# Mutating a nanobody against a cyanobacterial acetyltransferase

Our target is an acetyltransferase from Cyanobacteriota: MSISSGWKSPEISQAAFVAANAVIIGSVSIAARASIWYGSVVRGDIERIEIGECTNIQDGAILHSDPGMPTILEDHVTVGHRAVIHSAYVERGSLIGIGAIVLNGVRVGTGSIIGAGAVVTKNIPPGSLVVGLPGKVIRQLTSTEITELIEHAEKYYQLALFHATNG

Our starting binder is a nanobody, numbered sequentially along its chain: QWQLVESGGGLVQAGGSLRLSCTASGFTVSSFSNGWYRQTAGNEREWVAWIDRKGDTTYADSVKGRFTISRDNAKNTVYLQMNSLKPEDTAVYYCAAQLLPLDFTSIDAYWGQGTPVTVSS

Predicted structure:
């Protein structure tokens, strides 16, 4: 199979901050107030990747998509340091913990936390706290905890502005 | 040094009530989110109820409307009021305290020793 000339250029002009050493390739759209941090890789060469408003892709995180299975992150999503999201759908306000892995076909329900190092192989209901390998729901989050996830993403946006203007 | 001690378990008839207590020593319960899990023989611990640092609560579907979690900061104690008890509520009940840090880097919990609850039919 030959790769056709000219991958689609990433649509990154709306981002609040994109680190100079981040690698963003191909069919990638990044919405307003989103940030792409140091050493991360967003590789939309096979299938598209969509990054929602005020979503942060932290240092060293990796996003990639298989054919027909896009990676889609809704608004106010946090993707922790060195997390990997592959062909998955992450709903609004969810947090993917440091070093966590979200695998093909998974939908992470709104306002959920995927704990550090967890490996998620199944859909996650909204408002879930998930830990382990394989990832298991260990309780529901309270409404206050879910609100704190949104606030965390907004704090990361403010941090992104600082890096964009002072760095 | 840091301990959670449960009390209030025992034998009760179906339809009855019990109140479990979980008293912390060595730390302040209001600095943590707190909750209850339960475990039957041969099974994993099952989440029951949770109360966060601001007092907001959430419950497993199997206990909604029957169980109420609360916290008394002056007594450094978390309570689980269990009403309309059923035989399937029979388990060892464990209280937990969890600090969910702002960067979400750790989801460690401190556990009590457990208090057995038996609901007879």
């Amino acid at each position: 199979m030959s790769i056709s000339s000219g991958w689609k250029s990433p649509e990154i002009s709306q981002a609040a901050f994109v680190a100079a050493n981040a690698v963003i390739i191909g069919s990638v759209s990044i919405a307003a107030r989103a940030s792409i941090w140091y050493g991360s890789v967003v590789r939309g060469d096979i299938e598209r990747i969509e990054i929602g408003e005020c979503t942060n892709i932290q240092d060293g995180a990796i996003l990639h998509s298989d054919p027909g299975m896009p990676t889609i992150l809704e608004d106010h999503v946090t993707v922790g340091h060195r997390a990997v999201i592959h062909s998955a759908y992450v709903e609004r306000g969810s947090l993917i913990g440091i070093g966590a892995i979200v695998l093909n076909g998974v939908r992470v329900g709104t306002g959920s936390i995927i704990g550090a190092g967890a490996v998620v192989t199944k859909n996650i209901p909204p408002g879930s706290l998930v830990v382990g390998l394989p990832g298991k729901v260990i309780r529901q989050l309270t409404s206050t905890e879910i609100t704190e996830l949104i606030e965390h993403a907004e704090k990361y946006y403010q941090l992104a502005l600082f890096h964009a203007t002072n760095g | 040094q840091w301990q959670l001690v449960e009390s209030g378990g025992g034998l009760v008839q179906a339809g009855g009530s019990l109140r479990l207590s979980c008293t912390a020593s060595g730390f302040t319960v209001s600095s943590f989110s707190n909750g209850w899990y339960r475990q039957t023989a041969g099974n994993e611990r099952e989440w029951v109820a949770w109360i966060d640092r601001k007092g907001d609560t959430t419950y497993a579907d199997s206990v909604k409307g029957r169980f109420t979690i609360s916290r008394d900061n002056a007594k450094n104690t978390v309570y689980l009021q269990m009403n309309s008890l059923k035989p399937e509520d029979t388990a060892v009940y464990y209280c937990a305290a969890q600090l969910l840090p702002l960067d979400f880097t750790s989801i460690d919990a401190y556990w009590g020793q457990g208090t057995p609850v038996t609901v007879s039919s």

Every structure and binding outcome here is a prediction from a modeled interface, not a measurement.

## Ser33 to Arg

Within the binder, Ser33 to Arg sharply decreases predicted affinity against the starting design, our reference. This CDR1 serine just brushes target Arg139 and Glu145, and with arginine the binder cannot be placed reliably. A long, positive side chain may crowd or repel target Arg139.

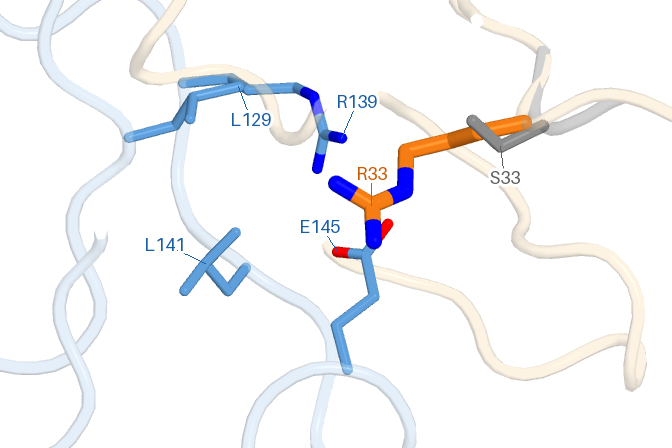
Ser33 to Arg, overlaid on the reference pose, with the old side chain gray, the new orange, and target Leu129, Arg139, Leu141 and Glu145 blue. In every panel, a dashed line is a polar contact in that particular model; the discussion ignores those that don't recur across predictions.

## Asp52 to Thr, Thr57 to Tyr, Phe104 to Ile

These mutations are highly unfavorable for predicted binding. In the reference, CDR2's Asp52 hydrogen-bonds to target Thr142, which binder Thr57 only grazes. CDR3's Phe104 lies against a largely hydrophobic patch: target Leu95, Ile113, Leu149 and His152. The variant has no dependable pose, so we cannot apportion the damage.

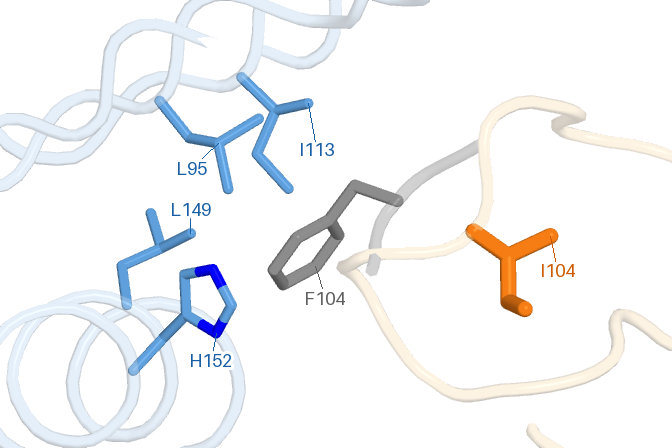
Phe104 to Ile beside target Leu95, Ile113, Leu149 and His152.

## Asp52 to Leu, Asp56 to Asn, Tyr59 to Phe

The predicted verdict on this CDR2 trio is much worse binding. The reference's Asp56 hydrogen-bonds to the backbone of target Ser143 and Thr144, where a helix begins and negative charge is generally welcome; its Tyr59 is peripheral. Removing both carboxylates may be why no convincing pose emerges.

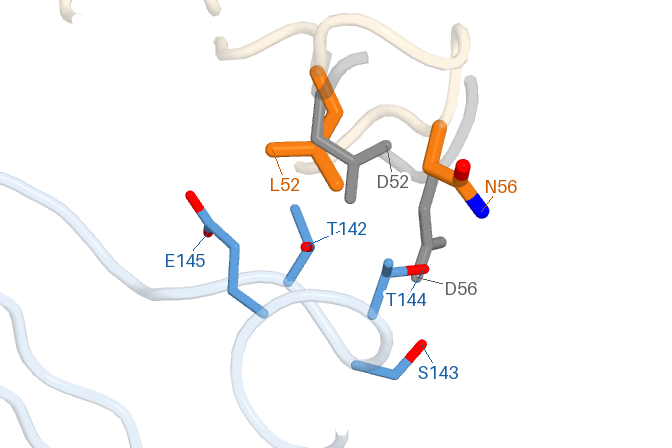
Asp52 to Leu and Asp56 to Asn near target Thr142 through Glu145.

## Lys54 to Thr, Thr58 to Tyr, Thr105 to Ile

For this combination, modeled binding is far weaker than the reference's. Binder position 54 still touches target Thr144, but Tyr58 loses threonine's hydrogen bond to target Gln140. In CDR3, Ile105 moves onto target Leu95, Ile113 and Gly115, while binder Phe104 leaves target Leu95 and His152. The neighbors may be competing, and new hydrogen bonds elsewhere do not compensate.

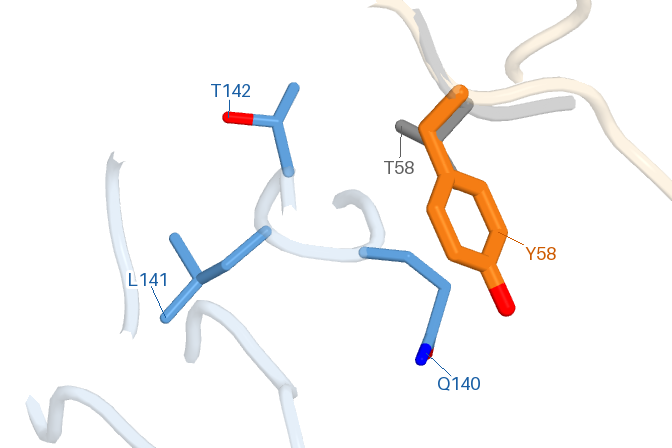
Thr58 to Tyr beside target Gln140, Leu141 and Thr142.

## Thr58 to Phe, Phe104 to Val, Thr105 to Phe

Together, these mutations greatly decrease predicted affinity. The binder gives up the hydroxyl that bonds to target Gln140, shrinks its hydrophobic anchor at 104, and adds bulk beside target Ile98. Without a trustworthy pose, all remain suspects.

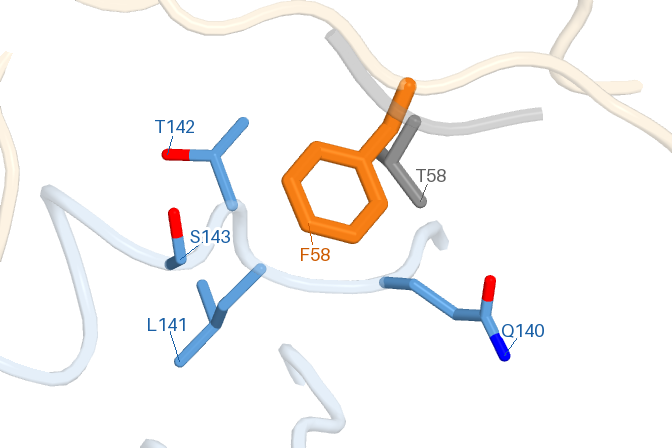
Thr58 to Phe near target Gln140 through Ser143.

## Gln98 to Leu, Phe104 to Gln, Ile107 to Val

This CDR3 set is unfavorable for predicted binding. Leucine cannot make binder Gln98's hydrogen bond to target Arg139. Binder Gln104 leaves the hydrophobic patch for target Ile98, and Val107 trades target Leu129 for Val131. Both polar and nonpolar losses plausibly contribute.

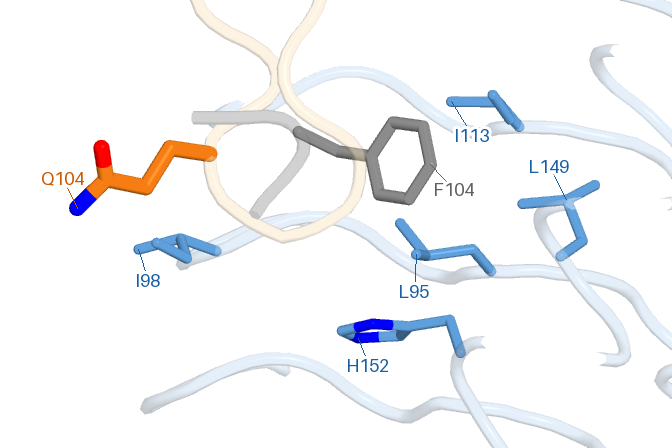
Phe104 to Gln among target Leu95, Ile98, Ile113, Leu149 and His152.

## Trp50 to Pro, Thr57 to Lys, Thr58 to Arg

Our computed verdict on these CDR2 mutations is worse binding. Proline retains contact with target Arg139, lysine stays peripheral, and arginine adds a hydrogen bond to target Leu141's backbone. The cost may lie elsewhere: framework Tyr37 loses its bond to target Ile138's backbone, and binder Phe104 slips off target Leu95.

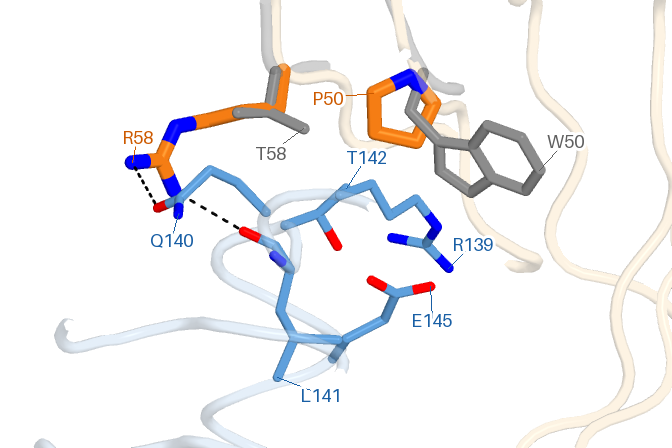
Thr58 to Arg and Trp50 to Pro near target Arg139, Gln140, Leu141 and Thr142.

## Asp52 to Pro, Arg53 to Leu, Ile107 to Thr

With these mutations, expected binding falls far below the reference. Proline removes the carboxylate that bonds to target Thr142, leucine removes a positive charge near target Glu148, and threonine offers target Leu129 less hydrophobic surface. There is no reliable complex to show which matters.

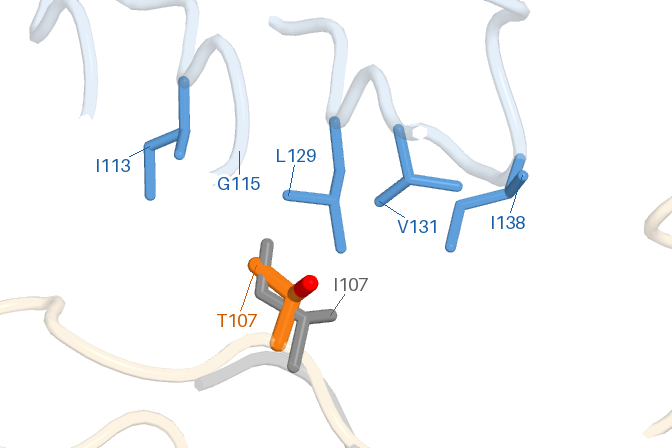
Ile107 to Thr near target Ile113, Leu129, Val131 and Ile138.

## Asp52 to Ser

On its own, Asp52 to Ser decreases predicted affinity. Serine still touches target Thr142, but loses the hydrogen bond there and the contact with target Glu145. Binder Asp56 also comes away from target Thr142, suggesting that aspartate at 52 helps seat the surrounding loop.

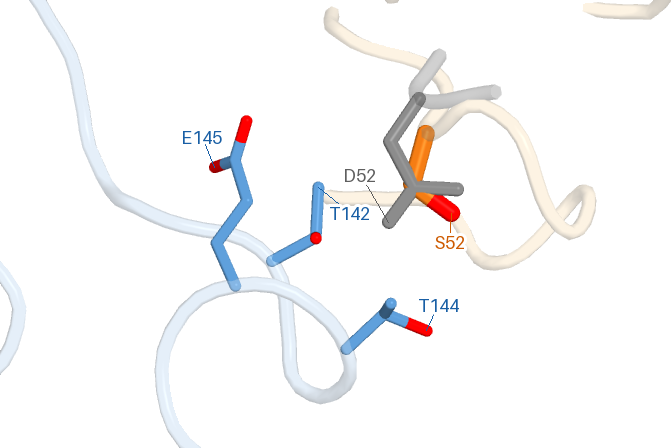
Asp52 to Ser beside target Thr142, Thr144 and Glu145.

## Thr58 to Val, Leu102 to Val, Phe104 to Tyr

This combination is favorable for predicted binding and becomes our reference. Binder Val58 rests against target Gln140 and Thr142 without threonine's hydrogen bond, Val102 loses a backbone bond to target His152, and Tyr104 covers the same patch as phenylalanine. These contacts do not explain the gain.

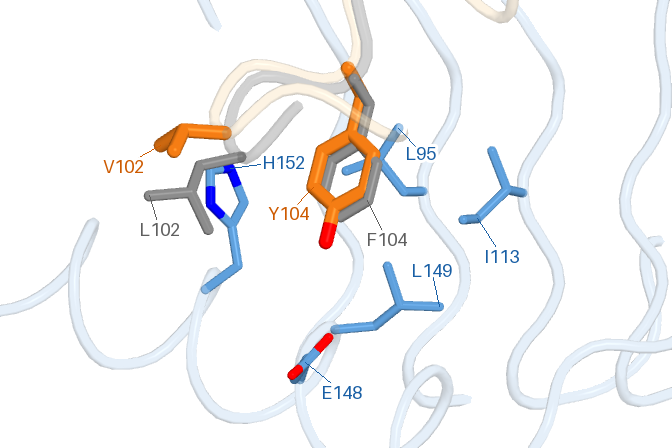
Phe104 to Tyr and Leu102 to Val near target Leu95, Ile113, Leu149 and His152.

## Tyr104 to Ile

The predicted verdict on Tyr104 to Ile is worse binding. Tyrosine spans target Leu95, Ile113, Leu149 and His152, whereas isoleucine merely grazes target Ile98. Hydrophobic character alone seems insufficient when the side chain misses the patch.

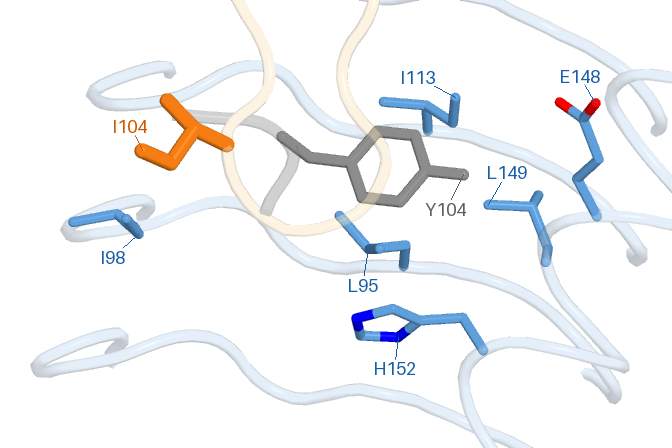
Tyr104 to Ile among target Leu95, Ile98, Ile113, Leu149 and His152.

## Val58 to Thr, Gln98 to Leu, Tyr104 to Gln

These mutations leave modeled binding far weaker than the reference's. Threonine returns without its earlier hydrogen bond, and leucine again forfeits the bond to target Arg139. Glutamine touches target Leu95 and Ile98 but abandons the rest of tyrosine's patch, probably adding to the cost.

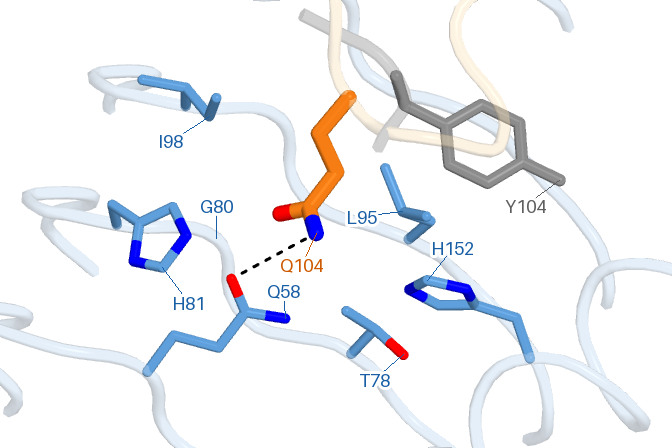
Tyr104 to Gln with nearby target residues, including Leu95, Ile98 and His152.

## Trp50 to Tyr, Asp52 to Lys, Val102 to Leu

This trial's mutations steeply decrease predicted affinity. Binder Asp52 sits close to the similarly charged target Glu145, so lysine might look attractive, but it sacrifices the group bonding to target Thr142. With no credible pose, and simultaneous changes beside target Arg139 and His152, the cause stays open.

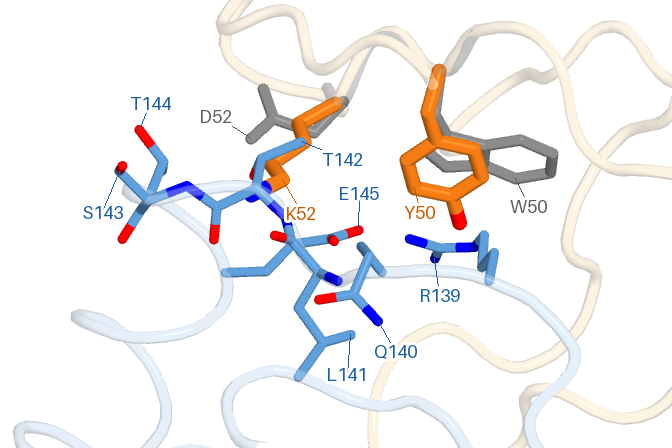
Asp52 to Lys and Trp50 to Tyr, overlaid on the reference pose, along target Arg139 through Glu145.

## Trp50 to Glu, Tyr104 to Thr, Thr105 to Gly

These mutations are favorable for predicted binding, and all enter the reference. Where tryptophan simply leans on target Arg139, glutamate adds a salt bridge.

Now notice how CDR3 rearranges. Thr104 and Gly105 make backbone-to-backbone hydrogen bonds with target Ile98 and Ala116, respectively. Binder Leu100 and Val102 take over much of the ring's patch, reaching target Ile113, Leu149 and His152. These gains apparently outweigh losing framework Tyr37's hydrogen bond, though we cannot credit any single mutation.

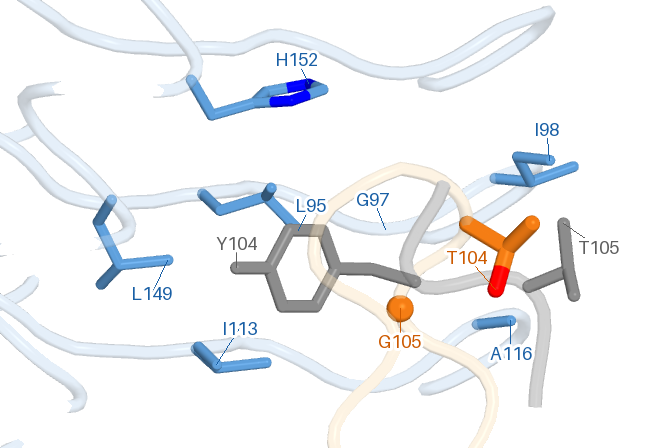
Tyr104 to Thr and Thr105 to Gly near target Leu95, Ile98, Ile113 and Ala116.

## Asp52 to Ser, Gln98 to Leu, Gly105 to Ser

Here the computed verdict is much worse binding. The binder loses the side chains that hydrogen-bond to target Thr142 and Arg139, and replacing glycine may hinder its backbone's approach to target Ala116. The pose is too uncertain to check.

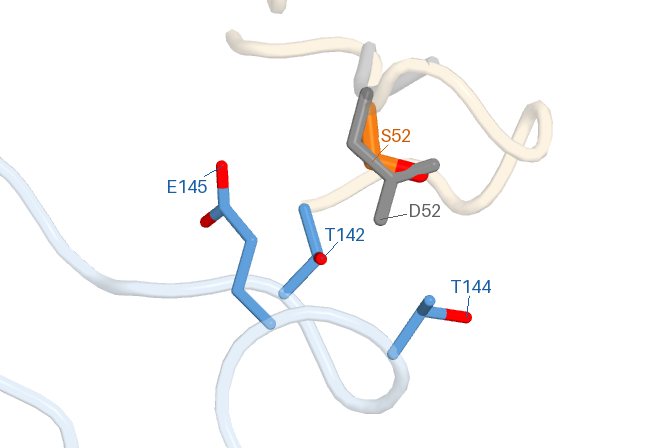
Asp52 to Ser, overlaid on the reference pose, beside target Thr142, Thr144 and Glu145.

## Val102 to Leu

Val102 to Leu strengthens predicted binding relative to the reference, and we carry it forward. Valine touches target Leu149 and His152. Leucine keeps those, reaches target Leu95 and Glu148, and hydrogen-bonds through its backbone to target His152. Its extra length plausibly fills space vacated by the binder's ring at 104.

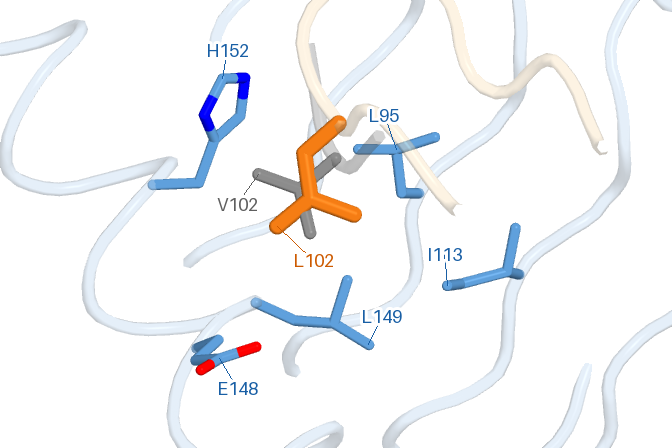
Val102 to Leu among target Leu95, Ile113, Glu148, Leu149 and His152.

## Asp52 to Thr, Asp103 to Tyr, Gly105 to Lys

Within the binder, these mutations greatly decrease expected affinity. Asp103 only skims target Ile98 and His152, so disturbing the bond to target Thr142 or crowding target Ala116 with lysine seems a likelier cause. We have no firm pose to confirm that.

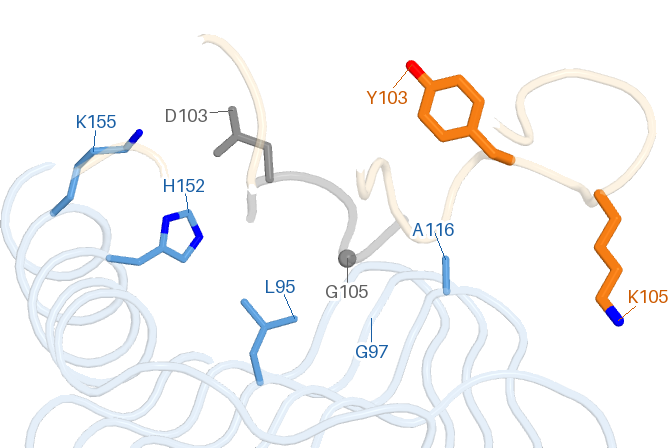
Asp103 to Tyr and Gly105 to Lys near target Leu95, Gly97, Ala116, His152 and Lys155.

## Glu50 to Asp, Asp52 to His, Val58 to Leu

This CDR2 combination is strongly unfavorable for predicted binding. Aspartate at 50 preserves the salt bridge to target Arg139 but brings its charge near target Glu145. Histidine loses position 52's hydrogen bond to target Thr142, although binder Asp56 gains one there, and leucine keeps valine's partners. Repulsion and a poorer fit at 52 may both contribute.

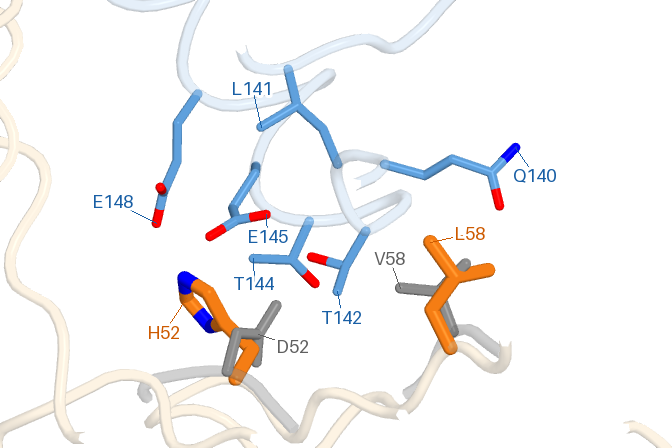
Asp52 to His and Val58 to Leu near target Gln140, Thr142, Thr144 and Glu145.

## What the predictions favor

The highest-ranked design carries Trp50 to Glu, Thr58 to Val, Phe104 to Thr and Thr105 to Gly, with the starting leucine back at 102. Its modeled interface is confident, and it is predicted to bind far better than the start.

Here is its sequence: QWQLVESGGGLVQAGGSLRLSCTASGFTVSSFSNGWYRQTAGNEREWVAEIDRKGDTVYADSVKGRFTISRDNAKNTVYLQMNSLKPEDTAVYYCAAQLLPLDTGSIDAYWGQGTPVTVSS

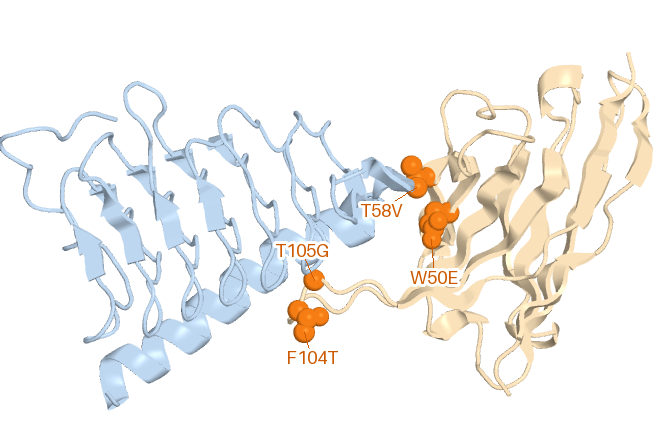
The final complex, with the target pale blue, the binder pale orange, and side chains differing from the start as orange spheres.

So what does this target want? Around CDR2, the predictions favor well-placed acids: binder Glu50 against target Arg139, Asp52 at target Thr142, and Asp56 at the start of the target helix. Binder Gln98 also hydrogen-bonds to target Arg139, while compact Val58 and framework Trp47 lie against target Gln140. Binder Glu44 and Arg53 add salt bridges to target Lys136 and Glu148.

In CDR3, they favor covering the hydrophobic patch, either with an aromatic ring at 104 or, in the best design, with Leu100 and Leu102 while Thr104 and Gly105 pair with the target backbone. Binder Ile107 extends that cover to target Leu129 and Val131.

They disfavor arginine at binder position 33, replacing Asp52, and uncovering the patch. Bulky residues at 58 or 105 and leucine at 98 also look best avoided, although that evidence comes only from combined mutations.